The target was an acylphosphatase from the Bacteroidota/Chlorobiota group.

Target sequence: MDELARAEFIVMGHVQGVGFRYFVYQNAVMLNLKGYVSNLMNGNVQVVVEGPKDAIEQLRKKLNQGPLHSYVQSIEFTYLDYKNEFDGFSIK

Starting antibody Fv, numbered sequentially along each chain: VH: QVQLLQSGAELVRPGSSVKISCKASGYTFTGSLMHWVKQRPGQGLEWIGQIFPGNSTTHYNGNFRDKATLTADKSSSTAYMHLSSLTSEDSAVYFCARDSGNDTFEFYWGQGTLVTVSA VL: DIQMTQSPASLSVSVGETVTITCRASENIDGDLIWYQQKQGKSPQLLVYAASYLADGVPSRFSGSGSGTQYSLKINSLQSEDFGSYYCQHLQSPPFTFGAGTKLEIK

A model of the two together, with the target as the first chain:
């Protein structure tokens, strides 16, 4: 039985202007995760997802890899209370 | 090498339907998104929608939600687009395009399928 | 939906000239932009992704730039094989719309 969860990723490094948000979108759709990805004013990328905990952990592995030309220095990962808030995955 | 081979040209009557195929090879079919794009003669490109064959998740351009239906057959590595209630506005070349999962932002395109709607 | 306004619609130019094609998005797309080249009767081919990165095998005379809502594709010292149509596409959010295209013709 796969537990439903909510998580936030704050991705730090050379991660804006390299197609990172579309990379996240593709992987979230493939993993059937809901939520959003956003560029933050400080140069970081925020990802908020809901779905099966196993799928969220797979996304975590992908975010550490990042797309070609990115450099992911670190990821701040936080589990949150599941809210069933999203209908799909969007880029903001 | 990635290859997308589309079905041949179609000449059809108004009010009928057509199903275009896009057979994939050279990559894991269930691991990549497939997009569909319309191009009317002498005109630009129009995004129809996408499908992820691994779980059959689709997204459509609202302009095509009542026109196009996207499906995929995992066993034959083939994506399909069904176009319904055809009119002269549907006469176009239709492309499938594979969205690279490992080499992000690369689109590998099929050769196109010409659909001509003629009375 | 995000609209892409591409200009010019067409250009008639000579080999050796430098060309700039522009796309303006109706909202911020933060560099999620692709450029394609399409030869007559052929499928589109990827030139540039993420606004500024050249696809494999694309000659260095092509370059992409821009941010926010304003983007451009520059072709330095045009070659005969560069004539055809060019399209931008945003990847910000579905629907992933294209610019109307720019037809680049030999003068």
């Amino acid at each position: 039985m796969d537990e439903l969860a909510r998580a936030e990723f704050i991705v730090m490094g050379h991660v804006q202007g390299v197609g990172f948000r579309y990379f996240v979108y593709q992987n979230a759709v493939m993993l059937n995760l809901k939520g959003y990805v956003s560029n933050l004013m400080n140069g970081n990328v925020q990802v908020v997802v809901e779905g099966p905990k196993d799928a969220i952990e797979q996304l975590r592995k992908k975010l550490n890899q990042g797309p070609l030309h990115s450099y992911v220095q670190s990821i701040e990962f936080t589990y949150l209370d599941y809210k069933n808030e999203f209908d799909g995955f969007s880029i903001k | 090498q990635v290859q997308l081979l589309q079905s041949g040209a179609e000449l059809v009557r108004p009010g009928s339907s057509v199903k275009i195929s896009c057979k994939a090879s050279g990559y894991t079919f269930t691991g990549s998104l497939m997009h569909w794009v319309k191009q009317r003669p002498g005109q630009g490109l129009e995004w129809i929608g996408q499908i992820f064959p691994g779980n059959s998740t689709t997204h459509y351009n609202g302009n095509f939600r009542d026109k196009a239906t996207l499906t995929a057959d995992k066993s034959s590595s083939t994506a399909y687009m069904h176009l319904s209630s055809l009119t002269s506005e549907d006469s176009a070349v239709y492309f499938c395009a594979r969205d690279s999962g490992n080499d992000t932002f690369e689109f590998y395109w099929g050769q196109g399928t010409l659909v001509t709607v003629s009375a | 939906d995000i609209q892409m306004t591409q200009s010019p619609a067409s250009l008639s130019v000579s080999v050796g000239e430098t060309v700039t094609i522009t796309c303006r998005a109706s909202e911020n797309i933060d560099g999620d932009l692709i450029w394609y080249q399409q030869k007559q009767g052929k499928s589109p081919q990827l030139l540039v992704y993420a606004a500024s990165y050249l696809a494999d095998g694309v000659p260095s005379r092509f370059s992409g730039s821009g941010s926010g809502t304003q983007y451009s594709l520059k072709i330095n010292s045009l070659q005969s094989e560069d004539f055809g149509s060019y399209y931008c596409q945003h990847l910000q959010s579905p629907p992933f719309t294209f610019g109307a295209g720019t037809k680049l013709e030999i003068k």

All structures and effects on binding described here were computed, and none was measured.

## Variant 1: heavy-chain 31 and 107

Swapping heavy-chain Gly31 to Ile and Phe107 to Glu was predicted to impair binding severely. The original residues only grazed target Met30 and Tyr22, respectively. The variant could not be placed reliably on the target, so contacts offered no explanation, and neither swap could be singled out. The starting design remained the parent.

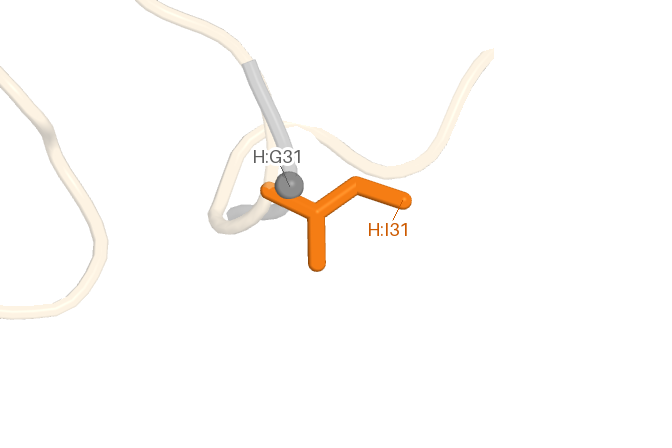
Heavy-chain Gly31 to Ile, with no target residue near enough to draw; close-ups show the old side chain in gray, the new in orange and target residues in blue. These views use one predicted model apiece and draw its polar contacts as dashes; the text goes by what most predictions agree on, which may be fewer bonds.

## Variant 2: heavy-chain 103 and light-chain 92

With heavy-chain Asp103 to Arg and light-chain Gln92 to Ser, the modelled interface improved. Asp103, in CDR-H3, had made no lasting contact. Arg hydrogen-bonded to the backbone of target Gln65 and Gly66, packed against Gln65 and Pro67, and formed a backbone-to-backbone bond with Leu68. Its long side chain, rich in hydrogen-bond donors, plausibly suited the carbonyls there.

Light-chain Ser92 gave up the glutamine's hydrogen bond to target Arg21. Neither swap was tested alone, and both entered the new parent.

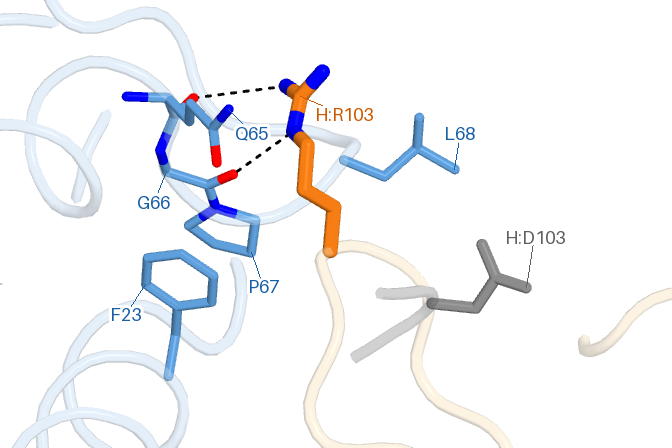
Heavy-chain Asp103 to Arg beside target Gln65, Gly66, Pro67 and Leu68.

## Variant 3: light-chain 29 and 53

The pairing of light-chain Ile29 to Leu and Tyr53 to Pro underperformed in silico. Leu29 preserved the backbone hydrogen bond to target Arg21, but neighbouring light-chain Asp30 lost its salt bridge and packing with that arginine. In CDR-L2, Pro53 still touched target His69 but no longer reached Val18. Either loss could have mattered, and both swaps were dropped.

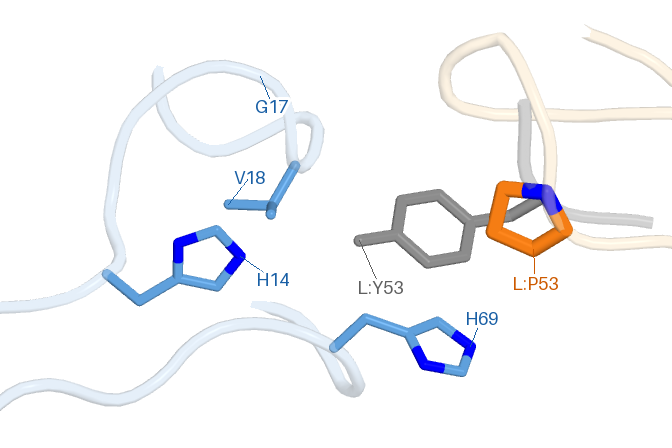
Light-chain Tyr53 to Pro near target Val18 and His69.

## Variant 4: light-chain 53

On its own, light-chain Tyr53 to His was expected to hurt binding. Like proline, histidine packed against target His69 and missed Val18. A smaller, more polar ring probably covered this partly hydrophobic patch less well, so Tyr stayed.

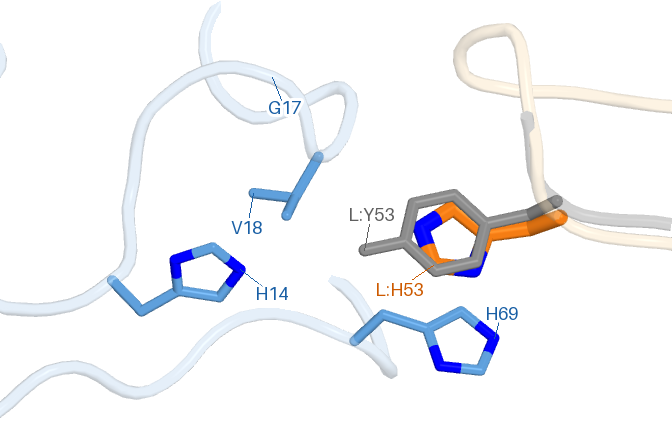
Light-chain Tyr53 to His near target Val18 and His69.

## Variant 5: light-chain 32

Changing light-chain Asp32 to Arg made the design underperform badly in silico. This CDR-L1 aspartate had formed a salt bridge with target Arg21, and the variant yielded no trustworthy binding geometry. Placing a positive charge opposite another was the likely problem. The parent was retained.

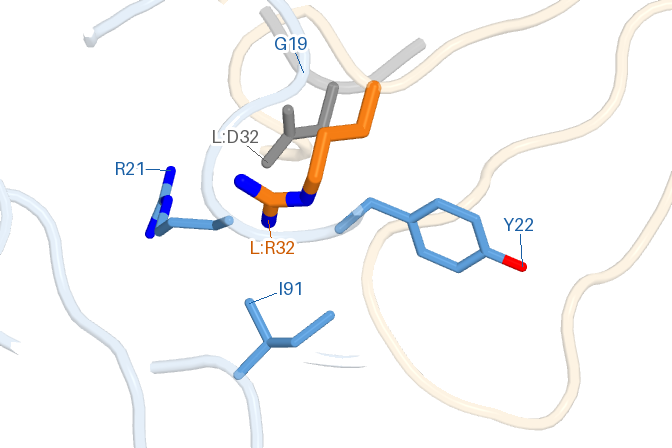
Light-chain Asp32 to Arg with target Gly19, Arg21 and Tyr22.

## Variant 6: heavy-chain 33 and 99

Together, heavy-chain Leu33 to Phe and Asp99 to Phe were predicted to improve binding. In CDR-H1, Leu33 had packed only on target Gln26. Phe33 spread across Tyr25, Gln26 and Val29 on the target helix, and its backbone hydrogen-bonded to Gln26.

In CDR-H3, heavy-chain Phe99 merely brushed target Tyr22 and Gln26, surrendering the aspartate's hydrogen bonds to both. Broader nonpolar packing may have outweighed those losses, though this pair could not apportion the credit. Both swaps were carried forward.

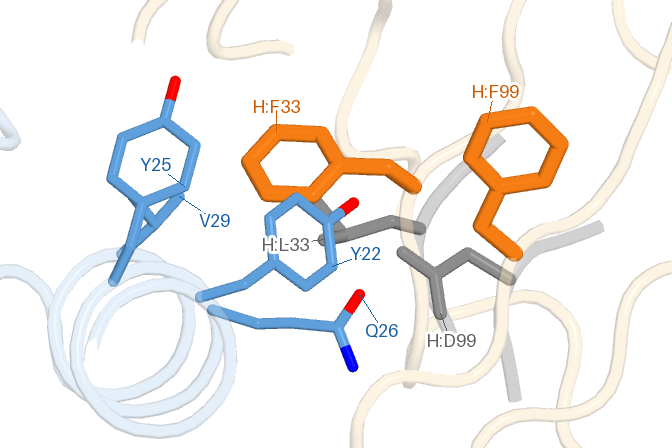
Heavy-chain Leu33 to Phe and Asp99 to Phe with target Tyr22, Tyr25, Gln26 and Val29.

## Variant 7: heavy-chain 52

Heavy-chain Phe52 to Met outperformed the parent in silico. This CDR-H2 position kept its packing on target Val29 and Met30 and added Gln26, while heavy-chain Phe33 gained contact with target Tyr22. A flexible hydrophobic side chain apparently followed the helix surface better than a rigid ring. This variant became the parent.

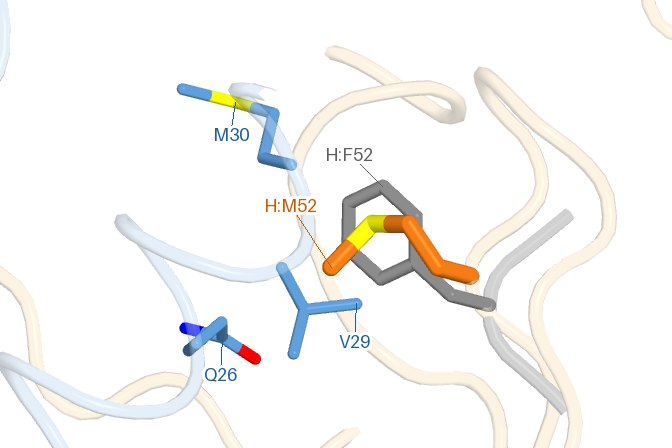
Heavy-chain Phe52 to Met against target Gln26, Val29 and Met30.

## Variant 8: heavy-chain 33 and light-chain 32

The modelled interface deteriorated with heavy-chain Phe33 to Leu and light-chain Asp32 to Ser. Leu33 held on to target Tyr22, Tyr25 and Gln26 but fell short of Val29. Light-chain Ser32 offered target Arg21 a neutral hydrogen bond in place of a salt bridge. Both changes plausibly weakened an interaction, and neither was kept.

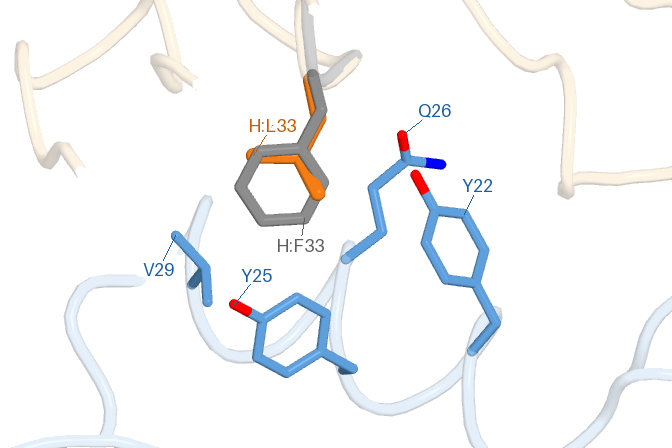
Heavy-chain Phe33 to Leu with target Tyr22, Tyr25, Gln26 and Val29.

## Variant 9: heavy-chain 31

Heavy-chain Gly31 to Asp left predicted binding about the same. Both residues only skimmed target Gln26 and Met30, so the added carboxylate seemed to find neither a partner nor an obstacle. The parent kept Gly.

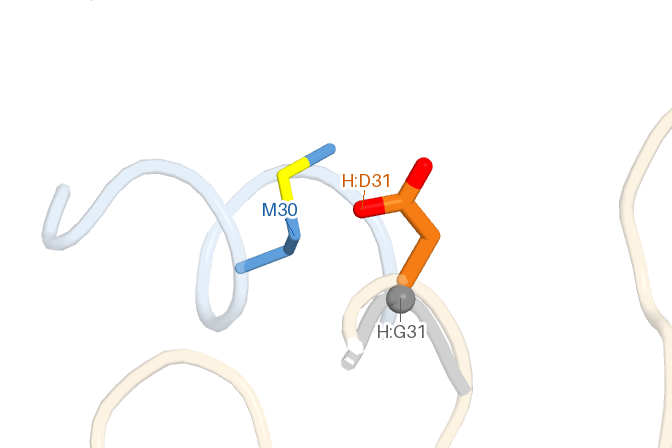
Heavy-chain Gly31 to Asp near target Met30.

## Variant 10: heavy-chain 57

After heavy-chain Thr57 to Asn, the modelled interface was essentially unchanged. Either small polar residue at this CDR-H2 position packed against target Val29, suggesting some tolerance here. The swap was not adopted.

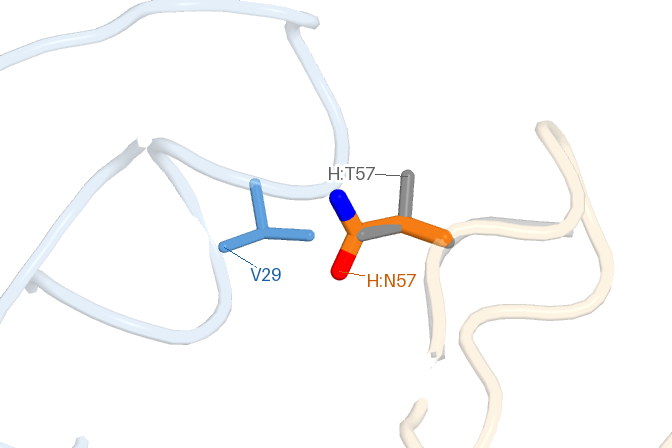
Heavy-chain Thr57 to Asn next to target Val29.

## Variant 11: heavy-chain 52

Heavy-chain Met52 to Tyr was predicted to impair binding sharply. Tyrosine touched target Val29 and Met30 but missed Gln26, as phenylalanine had. Heavy-chain Phe33 also lost its packing on target Tyr22 and its backbone bond to Gln26, and heavy-chain Phe105 came off target Pro67. The stiff ring and added hydroxyl may have shifted how the antibody sat on the helix. Met was retained.

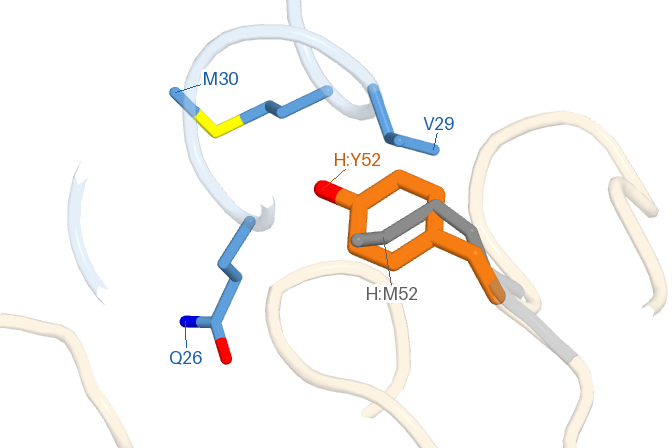
Heavy-chain Met52 to Tyr against target Gln26, Val29 and Met30.

## Variant 12: heavy-chain 33

Made alone, heavy-chain Phe33 to Leu underperformed in silico. Contact with target Val29 again disappeared while the position's other contacts survived. This supported a contribution from Phe33 in variant 6 and showed that Leu was enough for a setback like variant 8, leaving the cost of light-chain Ser32 unresolved. Phe stayed.

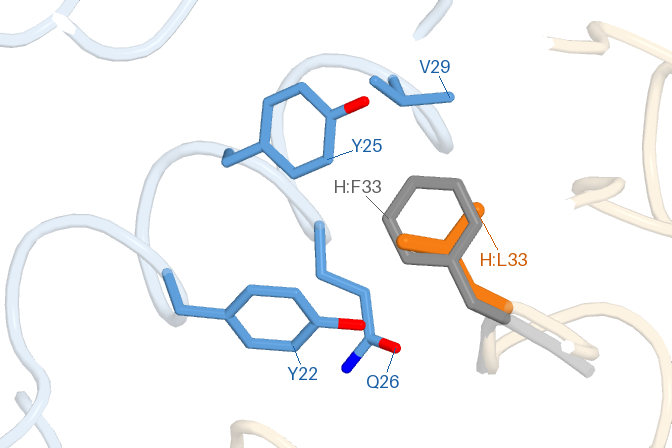
Heavy-chain Phe33 to Leu beside target Tyr22, Tyr25, Gln26 and Val29.

## Variant 13: light-chain 53

Replacing light-chain Tyr53 with Ala was expected to hurt binding. Tyrosine had packed on target His69 in this parent, whereas alanine made no steady contact, and heavy-chain Phe105 lost target Pro67. All three replacements tried here were smaller than Tyr, suggesting that its reach mattered. The parent stood.

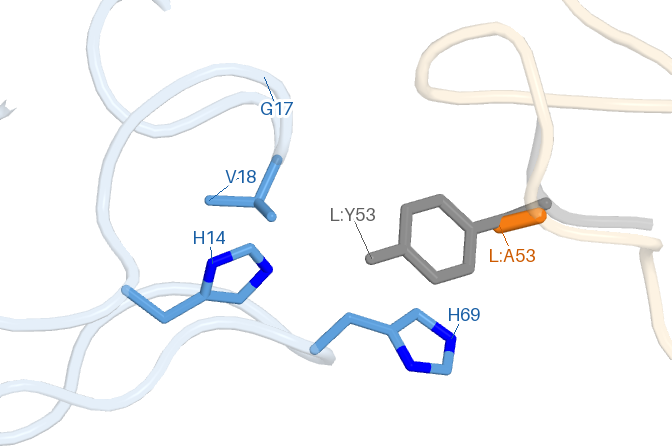
Light-chain Tyr53 to Ala near target Val18 and His69.

## Variant 14: heavy-chain 32

The modelled interface improved with heavy-chain Ser32 to Tyr. Serine in CDR-H1 had hardly reached target Gln26, but the tyrosine packed against it. CDR-H3 also engaged more: heavy-chain Ser100 gained packing on target Tyr22 and a backbone hydrogen bond to Gln26, and heavy-chain Asn102 packed on target Phe23. The ring may have filled a gap and helped seat that loop. Tyr32 joined the parent.

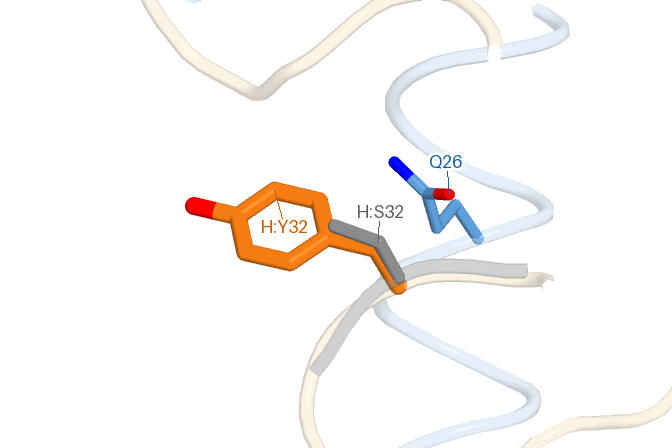
Heavy-chain Ser32 to Tyr beside target Gln26.

## Variant 15: heavy-chain 52 and light-chain 92

Reverting heavy-chain Met52 to Phe and light-chain Ser92 to Gln was predicted to impair binding. Gln92 regained its hydrogen bond to target Arg21 and added one to the backbone of target Lys92. However, heavy-chain Phe52 lost target Gln26, and heavy-chain Phe33 slipped off target Tyr22. That mirrored variant 7 and pointed toward position 52, although the two effects were not separated here. Neither reversion was kept.

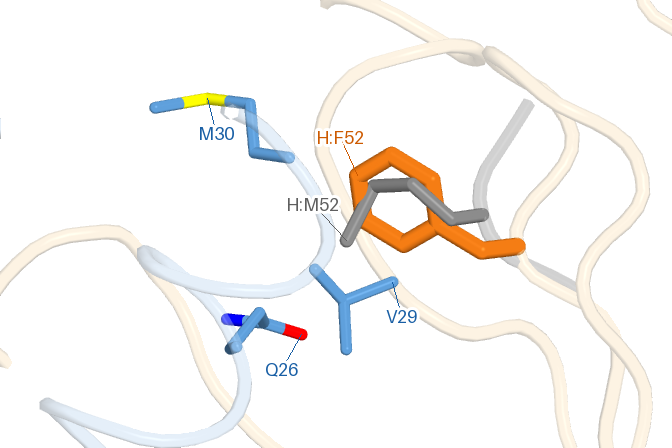
Heavy-chain Met52 to Phe against target Gln26, Val29 and Met30.

## Variant 16: heavy-chain 33

With heavy-chain Phe33 to Met, the design underperformed in silico. Methionine kept target Tyr25, Val29 and the backbone bond to Gln26, but stopped packing on Tyr22 and Gln26. Heavy-chain Tyr32 and Met52 also lost their packing on target Gln26. A slender chain probably could not stand in for the ring's broad face, and the parent was unchanged.

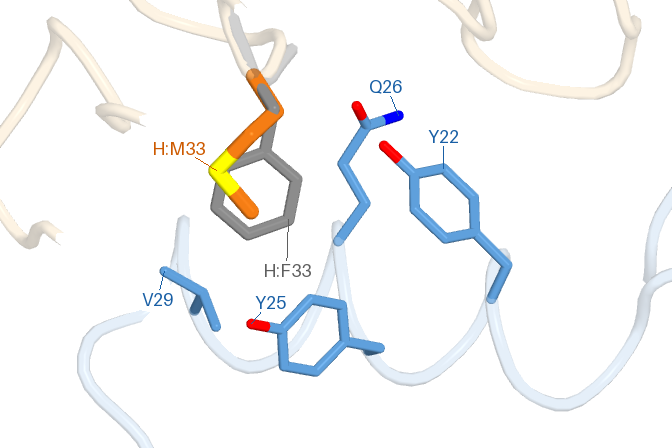
Heavy-chain Phe33 to Met with target Tyr22, Tyr25, Gln26 and Val29.

## Variant 17: light-chain 32

Light-chain Asp32 to Trp was expected to hurt binding greatly. The indole packed on target Gly19 and Tyr22, but the salt bridge to Arg21 vanished. Light-chain Ile29 also lost its backbone bond to target Arg21, and light-chain Ala50 lost target Val18. Bulk seemed a poor substitute for a small, complementary charge, so Asp remained.

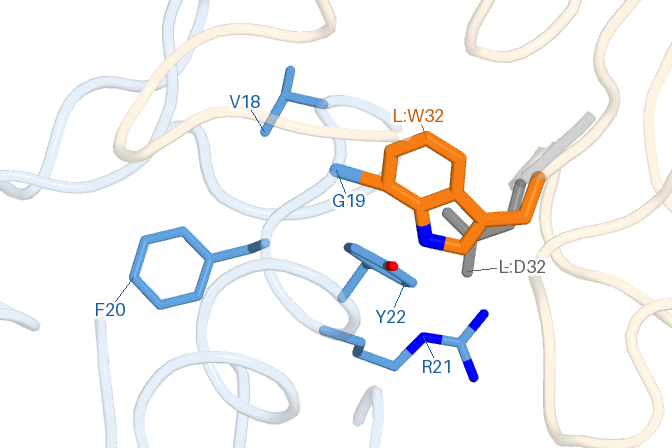
Light-chain Asp32 to Trp with target Val18, Gly19, Arg21 and Tyr22.

## Variant 18: heavy-chain 33

Enlarging heavy-chain Phe33 to Trp made the modelled interface deteriorate. Tryptophan reproduced all of the phenylalanine's contacts, so these did not explain the result. The larger ring may have displaced CDR-H3, where heavy-chain Asn102 traded target Phe23 and Asn27 for Lys62, and heavy-chain Phe105 lost target Pro67. The swap was discarded.

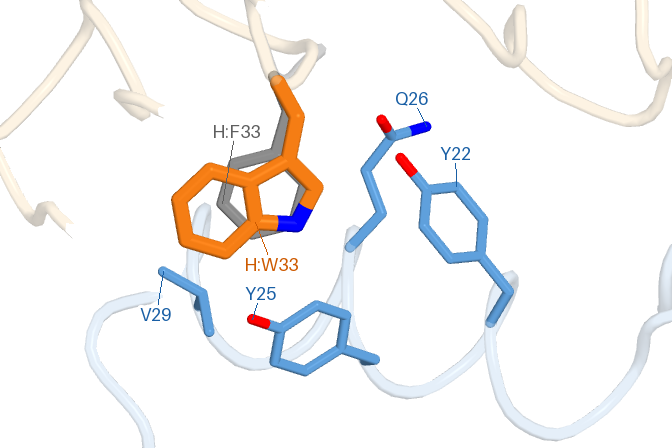
Heavy-chain Phe33 to Trp with target Tyr22, Tyr25, Gln26 and Val29.

## The final design and the target's preferences

Variant 14 was the best overall, with a confidently modelled interface and far better predicted binding than the start. It carried heavy-chain Ser32 to Tyr, Leu33 to Phe, Phe52 to Met, Asp99 to Phe and Asp103 to Arg, plus light-chain Gln92 to Ser.

Final sequence: VH: QVQLLQSGAELVRPGSSVKISCKASGYTFTGYFMHWVKQRPGQGLEWIGQIMPGNSTTHYNGNFRDKATLTADKSSSTAYMHLSSLTSEDSAVYFCARFSGNRTFEFYWGQGTLVTVSA VL: DIQMTQSPASLSVSVGETVTITCRASENIDGDLIWYQQKQGKSPQLLVYAASYLADGVPSRFSGSGSGTQYSLKINSLQSEDFGSYYCQHLSSPPFTFGAGTKLEIK

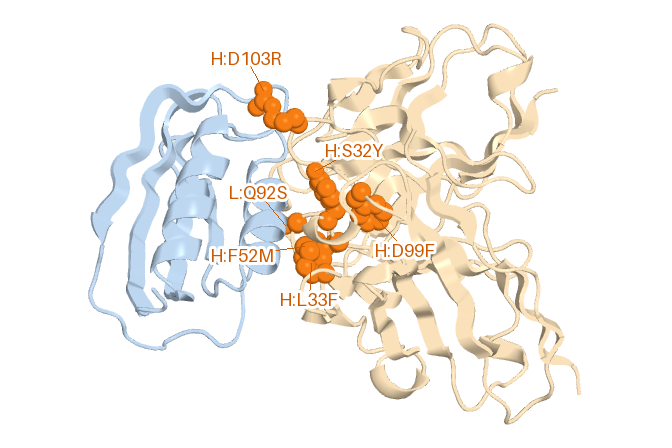
The final complex, with the target in pale blue, the antibody in pale orange and side chains that differ from the start as orange spheres.

Along the target helix bearing Tyr22, Tyr25, Gln26, Val29 and Met30, the predictions favored closely fitted packing: Tyr at heavy-chain 32, Phe at 33 and flexible Met at 52. Smaller or larger replacements at 33 and aromatic rings at 52 fared worse.

Opposite target Arg21, they favored acidic side chains, with light-chain Asp30 and Asp32 both forming salt bridges. Positive charge or bulk at light-chain 32 was especially costly in the models. Target Val18 and His69 were best covered by Tyr at light-chain 53, and shortening it was disfavored.

Heavy-chain Arg103 supplied hydrogen bonds to the backbone of target Gln65 and Gly66, although, like heavy-chain Phe99 and light-chain Ser92, it was never assessed alone. Asp at heavy-chain 31 and Asn at heavy-chain 57 made little difference. Overall, the predictions favored side chains that added contact with the helix while leaving the Arg21 salt bridges and neighbouring packing intact.